# Editing a minibinder against a putative pterin-4-alpha-carbinolamine dehydratase

The target is a bacterial protein, a putative pterin-4-alpha-carbinolamine dehydratase. The site is a largely helical surface flanked by loops and a strand.

Target sequence: MKRLSERAFEKLNNASKALKNNEVLEYLHQLDNWIIAKEGETSQLHKSYKFKNFIEALEFTNRIGAIAEEYNHHPAILTEWGKVEVRWWTHSVGGLHLNDFIMAEKSDGLLR

Starting binder, 78 residues: QTLEELVAEYEDYLRSQNTFTDEDGQEWIRRLYFFPLDEDGDPDNVGALVVDIRPDGSPAPAQLYIARGNDIRITRLR

Predicted structure:
């Protein structure tokens, strides 16, 4: 299986389906400190990022928003003083898609 | 059960072995083991063991993933 850094964001269609768990684990281990969280029965990638204050947290939030707009794929973001929580999932498949893992890796890349 | 004993138990499930260099310049070998959790080999009932090994062969951080249907758990091993 190719590394996430080598994968391109995919166009979704009616045949797109949520990943099976073997595929999820193949991608999840390639990420740094991301976990699977649940909202109801929907699986989501989740990471909490720490910052020194609210301004830095807000700046990171805006950078996440920028890549979300660039790829037309949008996360849930919770911004607090010193912390940003980010969740990626794909609504049309009701769970996780390769795109969510690609966006998670791009999210980590914003810190370099 | 020690991490070394666990790795020996799962040696036949070795899926991949790749190198990477961390932020401090330390080289690591990441070994990935994939194994079924049931006899049918259902792709939604799988486990994975991720072991980072120093170049001298000694293991260090490891993570165990257990996924059953909608339940995915990650355990850090010592």
């Amino acid at each position: 299986m190719k590394r996430l850094s080598e994968r391109a964001f995919e166009k979704l269609n009616n045949a797109s389906k949520a990943l099976k768990n073997n595929e999820v684990l193949e991608y999840l281990h390639q990420l740094d400190n991301w976990i699977i969280a649940k909202e109801g029965e929907t699986s989501q990638l989740h990471k909490s990022y720490k910052f020194k204050n609210f301004i830095e947290a807000l700046e990171f939030t805006n950078r996440i928003g920028a890549i979300a707009e660039e790829y037309n794929h949008h996360p849930a973001i919770l911004t607090e003083w010193g912390k940003v929580e980010v969740r990626w999932w794909t609504h049309s498949v009701g769970g996780l898609h390769l795109n969510d893992f690609i966006m998670a890796e791009k999210s980590d890349g914003l810190l370099r | 059960q020690t991490l070394e004993e666990l790795v020996a138990e799962y040696e036949d499930y070795l899926r991949s072995q790749n190198t990477f260099t961390d932020e401090d310049g330390q080289e690591w070998i990441r070994r990935l083991y994939f194994f079924p959790l049931d006899e049918d080999g259902d792709p939604d009932n799988v486990g994975a063991l991720v072991v980072d090994i120093r170049p001298d062969g000694s293991p260090a951080p490891a993570q165990l993933y257990i996924a059953r249907g909608n339940d995915i758990r990650i355990t850090r091993l010592r």

The structures are modelled, and every effect on binding is an estimate untested by experiment. Each step edits the working design, meaning the best so far.

## Step 1: Phe34→Met

Q: After Phe34→Met, does the binder bind the target more or less avidly?

A: Far more avidly, the prediction says. On the binder's second strand, Phe34 packs against target Asn22, Leu25 and Glu26. Methionine keeps only Asn22, and binder Leu32 loses target His29. These losses do not explain the gain, though a flexible chain may fit more easily than a ring. Met34 enters the working design.

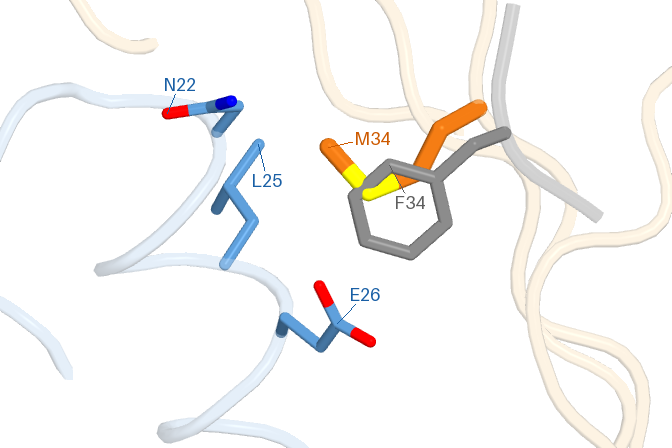
Phe34→Met beside target Asn22, Leu25 and Glu26, with the old side chain gray, the new one orange and target residues blue. The close-ups each come from a single predicted structure, whose polar contacts are dashed; the description keeps to bonds found in a majority of the models.

## Step 2: Asp44→Asn

Q: Should I expect Asp44→Asn to leave binding intact, or change it?

A: Expect it to stay intact. This binder loop position loses its salt bridge to target Lys20, but still packs there and keeps its backbone-mediated hydrogen bonds with target Asn21. Binder Asn70 gains a hydrogen bond to target Glu41. The charge seems dispensable, but Asp44 stays for now.

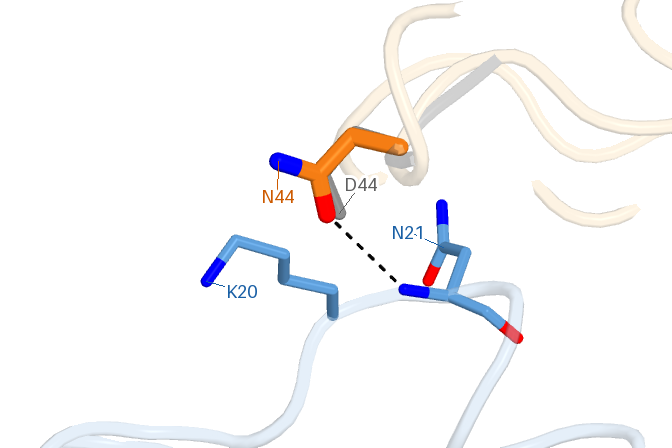
Asp44→Asn beside target Lys20 and Asn21.

## Step 3: Ile74→Arg

Q: Does Ile74→Arg favour binding or disfavour it?

A: Neither, by the prediction. Ile74, on the binder's fifth strand, has no steady target contact, and arginine only grazes target Ile35. The edit is not kept.

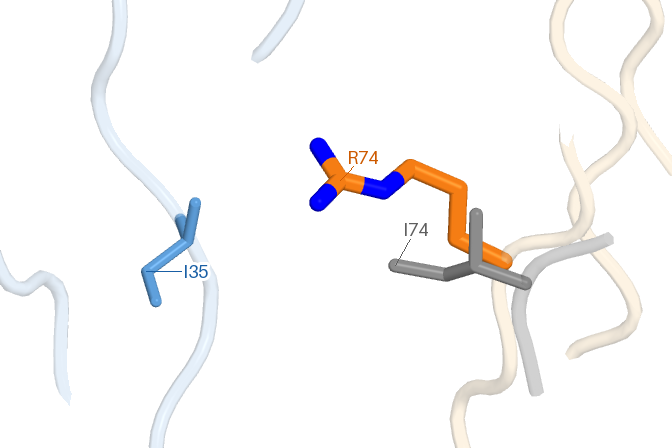
Ile74→Arg near target Ile35.

## Step 4: Leu32→Phe/Gln63→Lys

Q: After Leu32→Phe/Gln63→Lys, is binding more or less avid?

A: More avid, as modelled. On the second strand, Leu32 touches only target Glu26, whereas phenylalanine spans Leu25, Glu26 and His29. Lys63, on the fourth strand, brushes target Asn33, where glutamine had no steady contact. Elsewhere packing shifts both ways, with binder Ala48 gaining target Leu25 and binder Tyr65 trading target His29 for Leu28. The broad ring is the likelier contributor, though neither edit is tested alone. Both are carried forward.

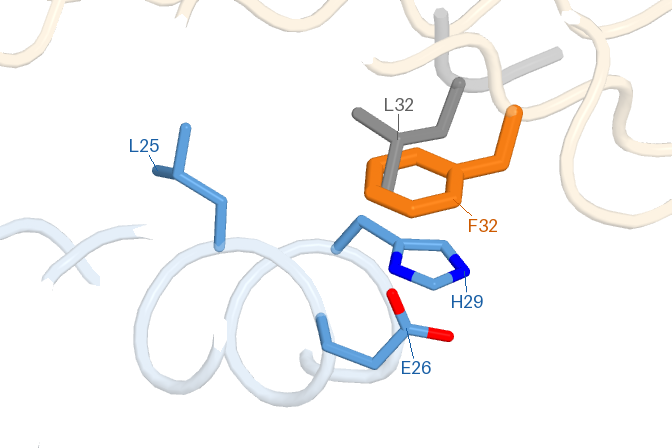
Leu32→Phe against target Leu25, Glu26 and His29.

## Step 5: Gly69→Thr/Asn70→Tyr

Q: Should I expect Gly69→Thr/Asn70→Tyr to preserve binding, or change it?

A: Expect a large change for the worse. In the working design, these loop residues hydrogen-bond through their backbones, Gly69 to target Asn21 and Asn70 to target Lys38. The variant cannot be placed reliably on the target. Bulkier side chains may distort the loop, and both edits are dropped.

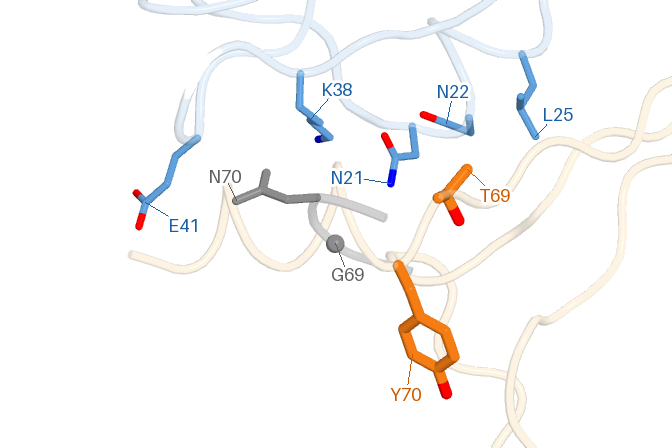
Gly69→Thr/Asn70→Tyr overlaid on the earlier pose, near target Asn21, Lys38 and Glu41.

## Step 6: Arg30→Lys

Q: Does Arg30→Lys favour binding or disfavour it?

A: Neither, the model suggests. Arg30, on the second strand, packs against target His29 and hydrogen-bonds to its backbone. The shorter lysine makes no steady contact, so those interactions appear to add little. Arg30 remains.

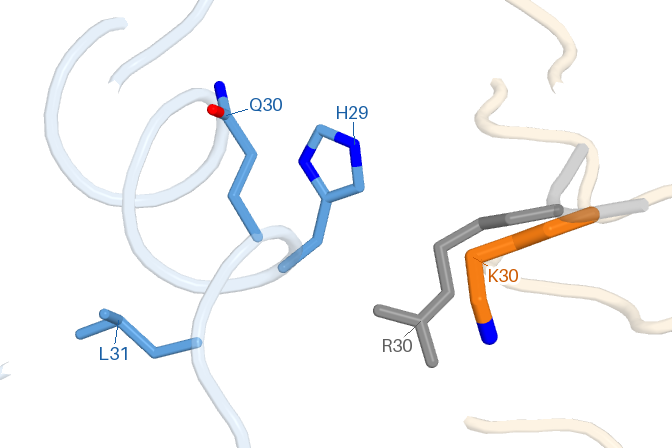
Arg30→Lys near target His29, Gln30 and Leu31.

## Step 7: Asn70→Trp

Q: After Asn70→Trp, does the binder hold the target more or less avidly?

A: Far less avidly, by prediction. Asn70's backbone bonds to target Lys38, but with tryptophan no convincing bound arrangement emerges. Both aromatic replacements have now fared badly, suggesting that this loop position suits a small polar residue. Asn70 stays.

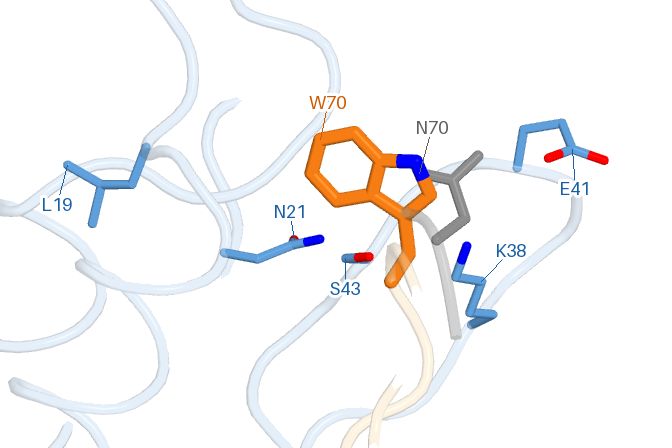
Asn70→Trp near target Asn21, Lys38 and Glu41.

## Step 8: Lys63→Tyr/Gly69→Leu

Q: Should I expect Lys63→Tyr/Gly69→Leu to leave binding intact, or change it?

A: Expect it to worsen greatly. The variant's position on the target is uncertain. Binder Lys63 only brushes target Asn33, while Gly69 bonds to target Asn21, so glycine is the more suspect loss. It may allow a close approach or a tight turn, but it is never replaced alone. Neither edit is kept.

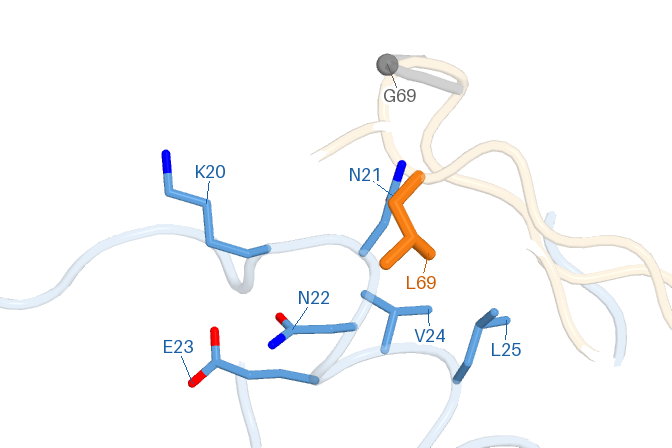
Gly69→Leu overlaid on the earlier pose, beside target Lys20 through Leu25.

## Step 9: Ile72→Gln

Q: Does Ile72→Gln favour binding or disfavour it?

A: It strongly disfavours predicted binding. Ile72, on the fifth strand, packs against target Asn21 and Ile36, and the glutamine variant yields no trustworthy complex. A polar amide probably substitutes poorly for a branched hydrocarbon against Ile36. Ile72 is retained.

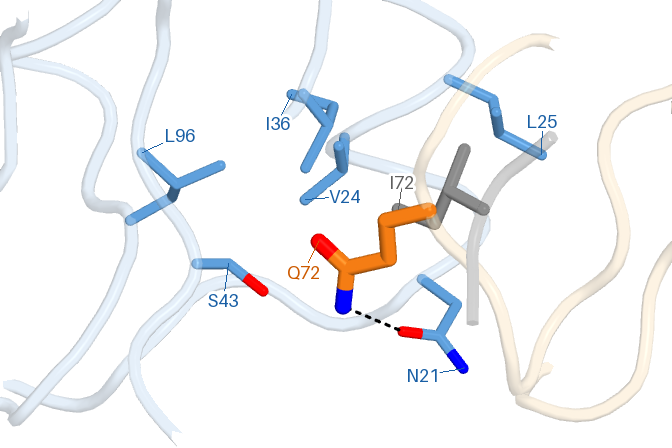
Ile72→Gln near target Asn21, Val24, Leu25 and Ile36.

## Step 10: Ser16→Tyr/Val46→Gln

Q: After Ser16→Tyr/Val46→Gln, is binding more or less avid?

A: Much less avid, in the model. On the first strand, Ser16 just reaches target His29, while tyrosine covers Leu25, Glu26 and His29. On the third, Val46 packs against target Asn21 and Asn22, while glutamine offers only a backbone hydrogen bond to Asn21. Binder Arg30 also loses its packing on target His29. Lost valine packing or crowding around binder Phe32 could be responsible. Both edits are discarded.

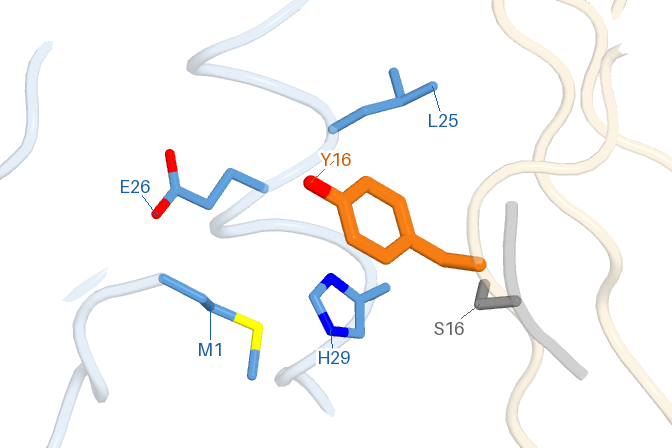
Ser16→Tyr, with the old binder overlaid on the new pose, beside target Leu25, Glu26 and His29.

## Step 11: Asn18→Leu/Asp44→Asn

Q: Should I expect Asn18→Leu/Asp44→Asn to preserve binding, or change it?

A: Expect a change for the better. On the first strand, Asn18 scarcely meets target Arg3, whereas leucine packs against it, plausibly along its hydrocarbon stem. Asn44 exchanges the salt bridge to target Lys20 for packing and keeps the bonds with target Asn21. Asp44→Asn alone made little difference in an earlier design, which points toward Leu18 without proving it. Both join the working design.

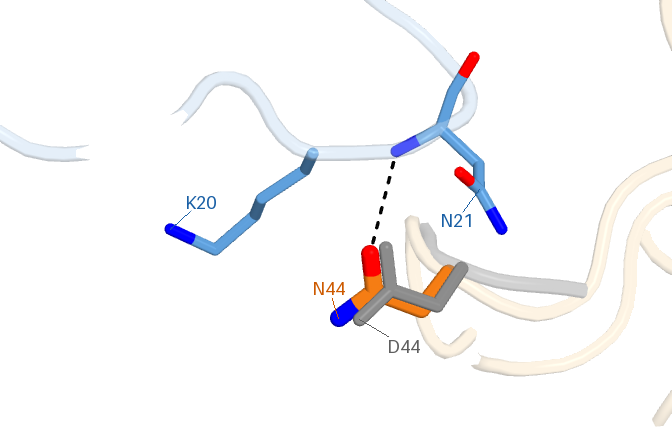
Asp44→Asn next to target Lys20 and Asn21.

## Step 12: Leu18→Met/Phe32→Met

Q: Does Leu18→Met/Phe32→Met favour binding or disfavour it?

A: It disfavours it, according to the prediction. Binder residue 18 leaves target Arg3 for Gln30, and residue 32 keeps target Glu26 and His29 but loses Leu25. New contacts, including binder Met34 on target Leu25 and binder Thr19's backbone bond to target Arg3, apparently fail to compensate. Leu18 and Phe32 stay.

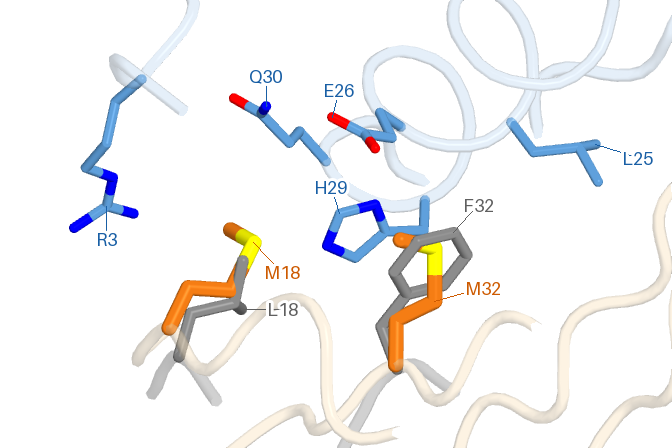
Leu18→Met/Phe32→Met near target Arg3, Leu25, Glu26, His29 and Gln30.

## Step 13: Ile74→Arg

Q: After Ile74→Arg in the present working design, is binding more or less avid?

A: Far less avid, as computed, with no dependable placement on the target. Binder Ile74 has no steady target contact, so contacts do not explain this. The same edit was neutral in step 3, so its effect may depend on the surrounding sequence. It is dropped.

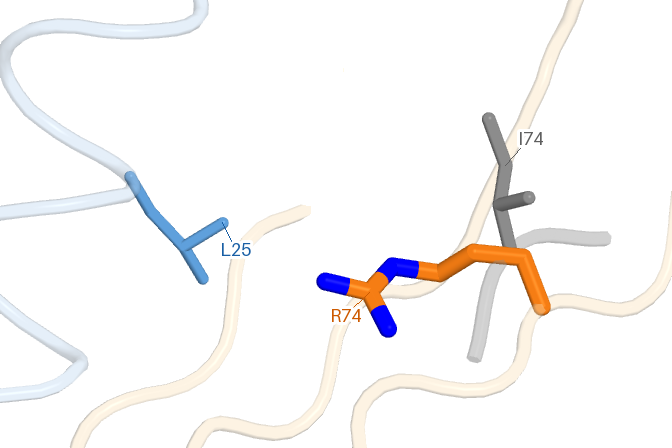
Ile74→Arg overlaid on the earlier pose, with target Leu25.

## Step 14: Phe32→Val/Asn44→Asp

Q: Should I expect Phe32→Val/Asn44→Asp to leave binding intact, or change it?

A: Expect a steep decline. Valine keeps target His29 but loses Leu25 and Glu26, while aspartate restores the salt bridge to target Lys20. Binder Ser16, Leu18 and Ile72 also lose contacts, though binder Val50 and Tyr65 gain target His29. Aspartate was tolerated earlier, making the missing ring the likelier cause. Neither edit is kept.

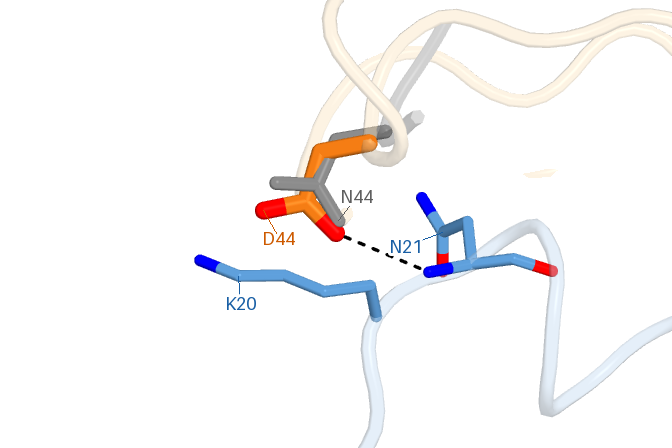
Asn44→Asp beside target Lys20 and Asn21.

## Step 15: Pro43→His/Asn44→Leu

Q: Does Pro43→His/Asn44→Leu favour binding or disfavour it?

A: It heavily disfavours modelled binding, leaving the binder's placement in doubt. In the working design, Pro43 packs on target Lys20 and Asn22 and shares a backbone hydrogen bond with Asn22, while Asn44 bonds with target Asn21. Losing the rigid proline, the polar amide or both may unsettle this loop. The edits are set aside.

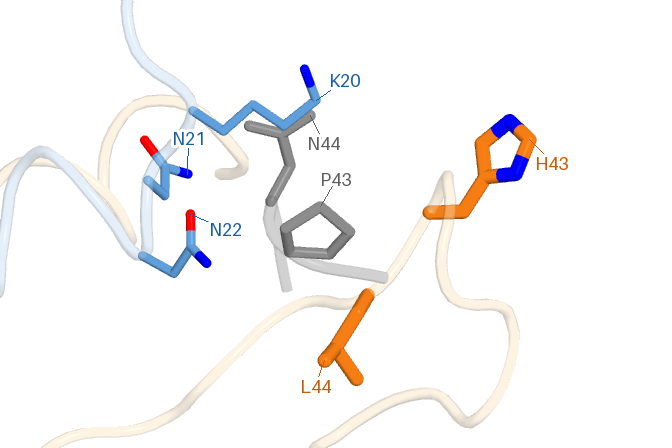
Pro43→His/Asn44→Leu overlaid on the earlier pose, beside target Lys20, Asn21 and Asn22.

## Step 16: Phe32→Ser/Asn44→Asp

Q: After Phe32→Ser/Asn44→Asp, is binding more or less avid?

A: Much less avid, by prediction. Serine only skims target His29 and loses Leu25 and Glu26. Binder Met34, Val50 and Tyr65 pick up contacts there, while Ser16, Arg30 and Ile72 each lose one. The restored salt bridge to target Lys20 again seems unable to offset a small residue at binder position 32. Both edits are dropped.

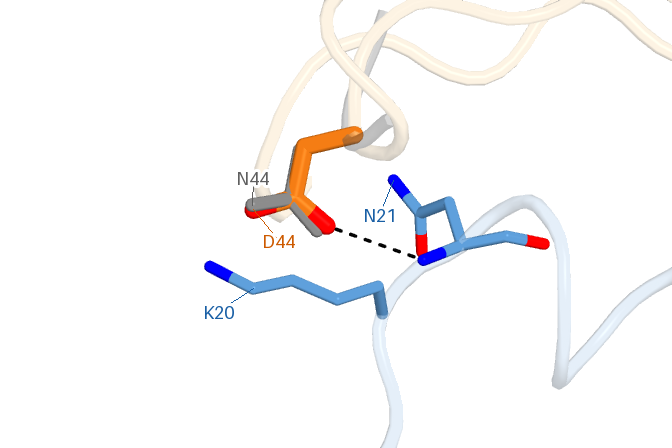
Asn44→Asp alongside target Lys20 and Asn21.

## The final design

The best design comes from step 11 and carries Asn18→Leu/Leu32→Phe/Phe34→Met/Asp44→Asn/Gln63→Lys. It is predicted to bind far better than the start, with a confidently modelled interface.

Final sequence: QTLEELVAEYEDYLRSQLTFTDEDGQEWIRRFYMFPLDEDGDPNNVGALVVDIRPDGSPAPAKLYIARGNDIRITRLR

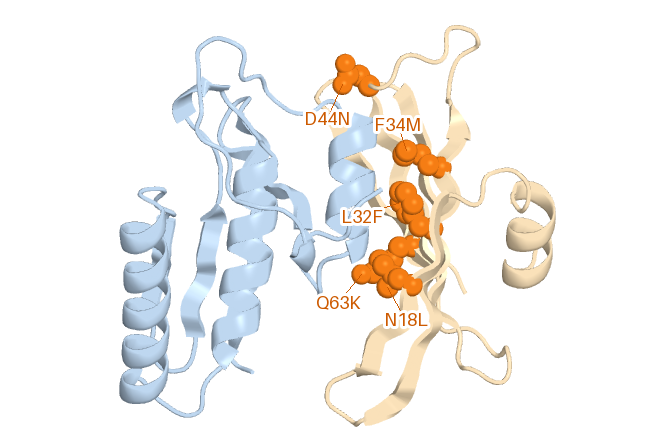
The final complex, with the target pale blue, the binder pale orange and side chains that differ from the start as orange spheres.

## What this target wants

The predictions favour a broad aromatic side chain at binder position 32, covering target Leu25, Glu26 and His29, with flexible Met34 nearby on target Asn22. They also favour hydrophobic Ile72 against target Asn21 and Ile36. Evidence from paired edits supports Leu18 on target Arg3 and Val46 on target Asn21 and Asn22.

Around target Lys20, Asn21, Asn22 and Lys38, the models favour preserving the binder loops and their backbone hydrogen bonds: Pro43, asparagine or aspartate at 44, Gly69 and Asn70. The salt bridge to target Lys20 and the contacts of binder Arg30 appear optional.

The predictions argue against bulky replacements in those loops, small residues at binder position 32, glutamine at 72 and, in the final design, arginine at 74.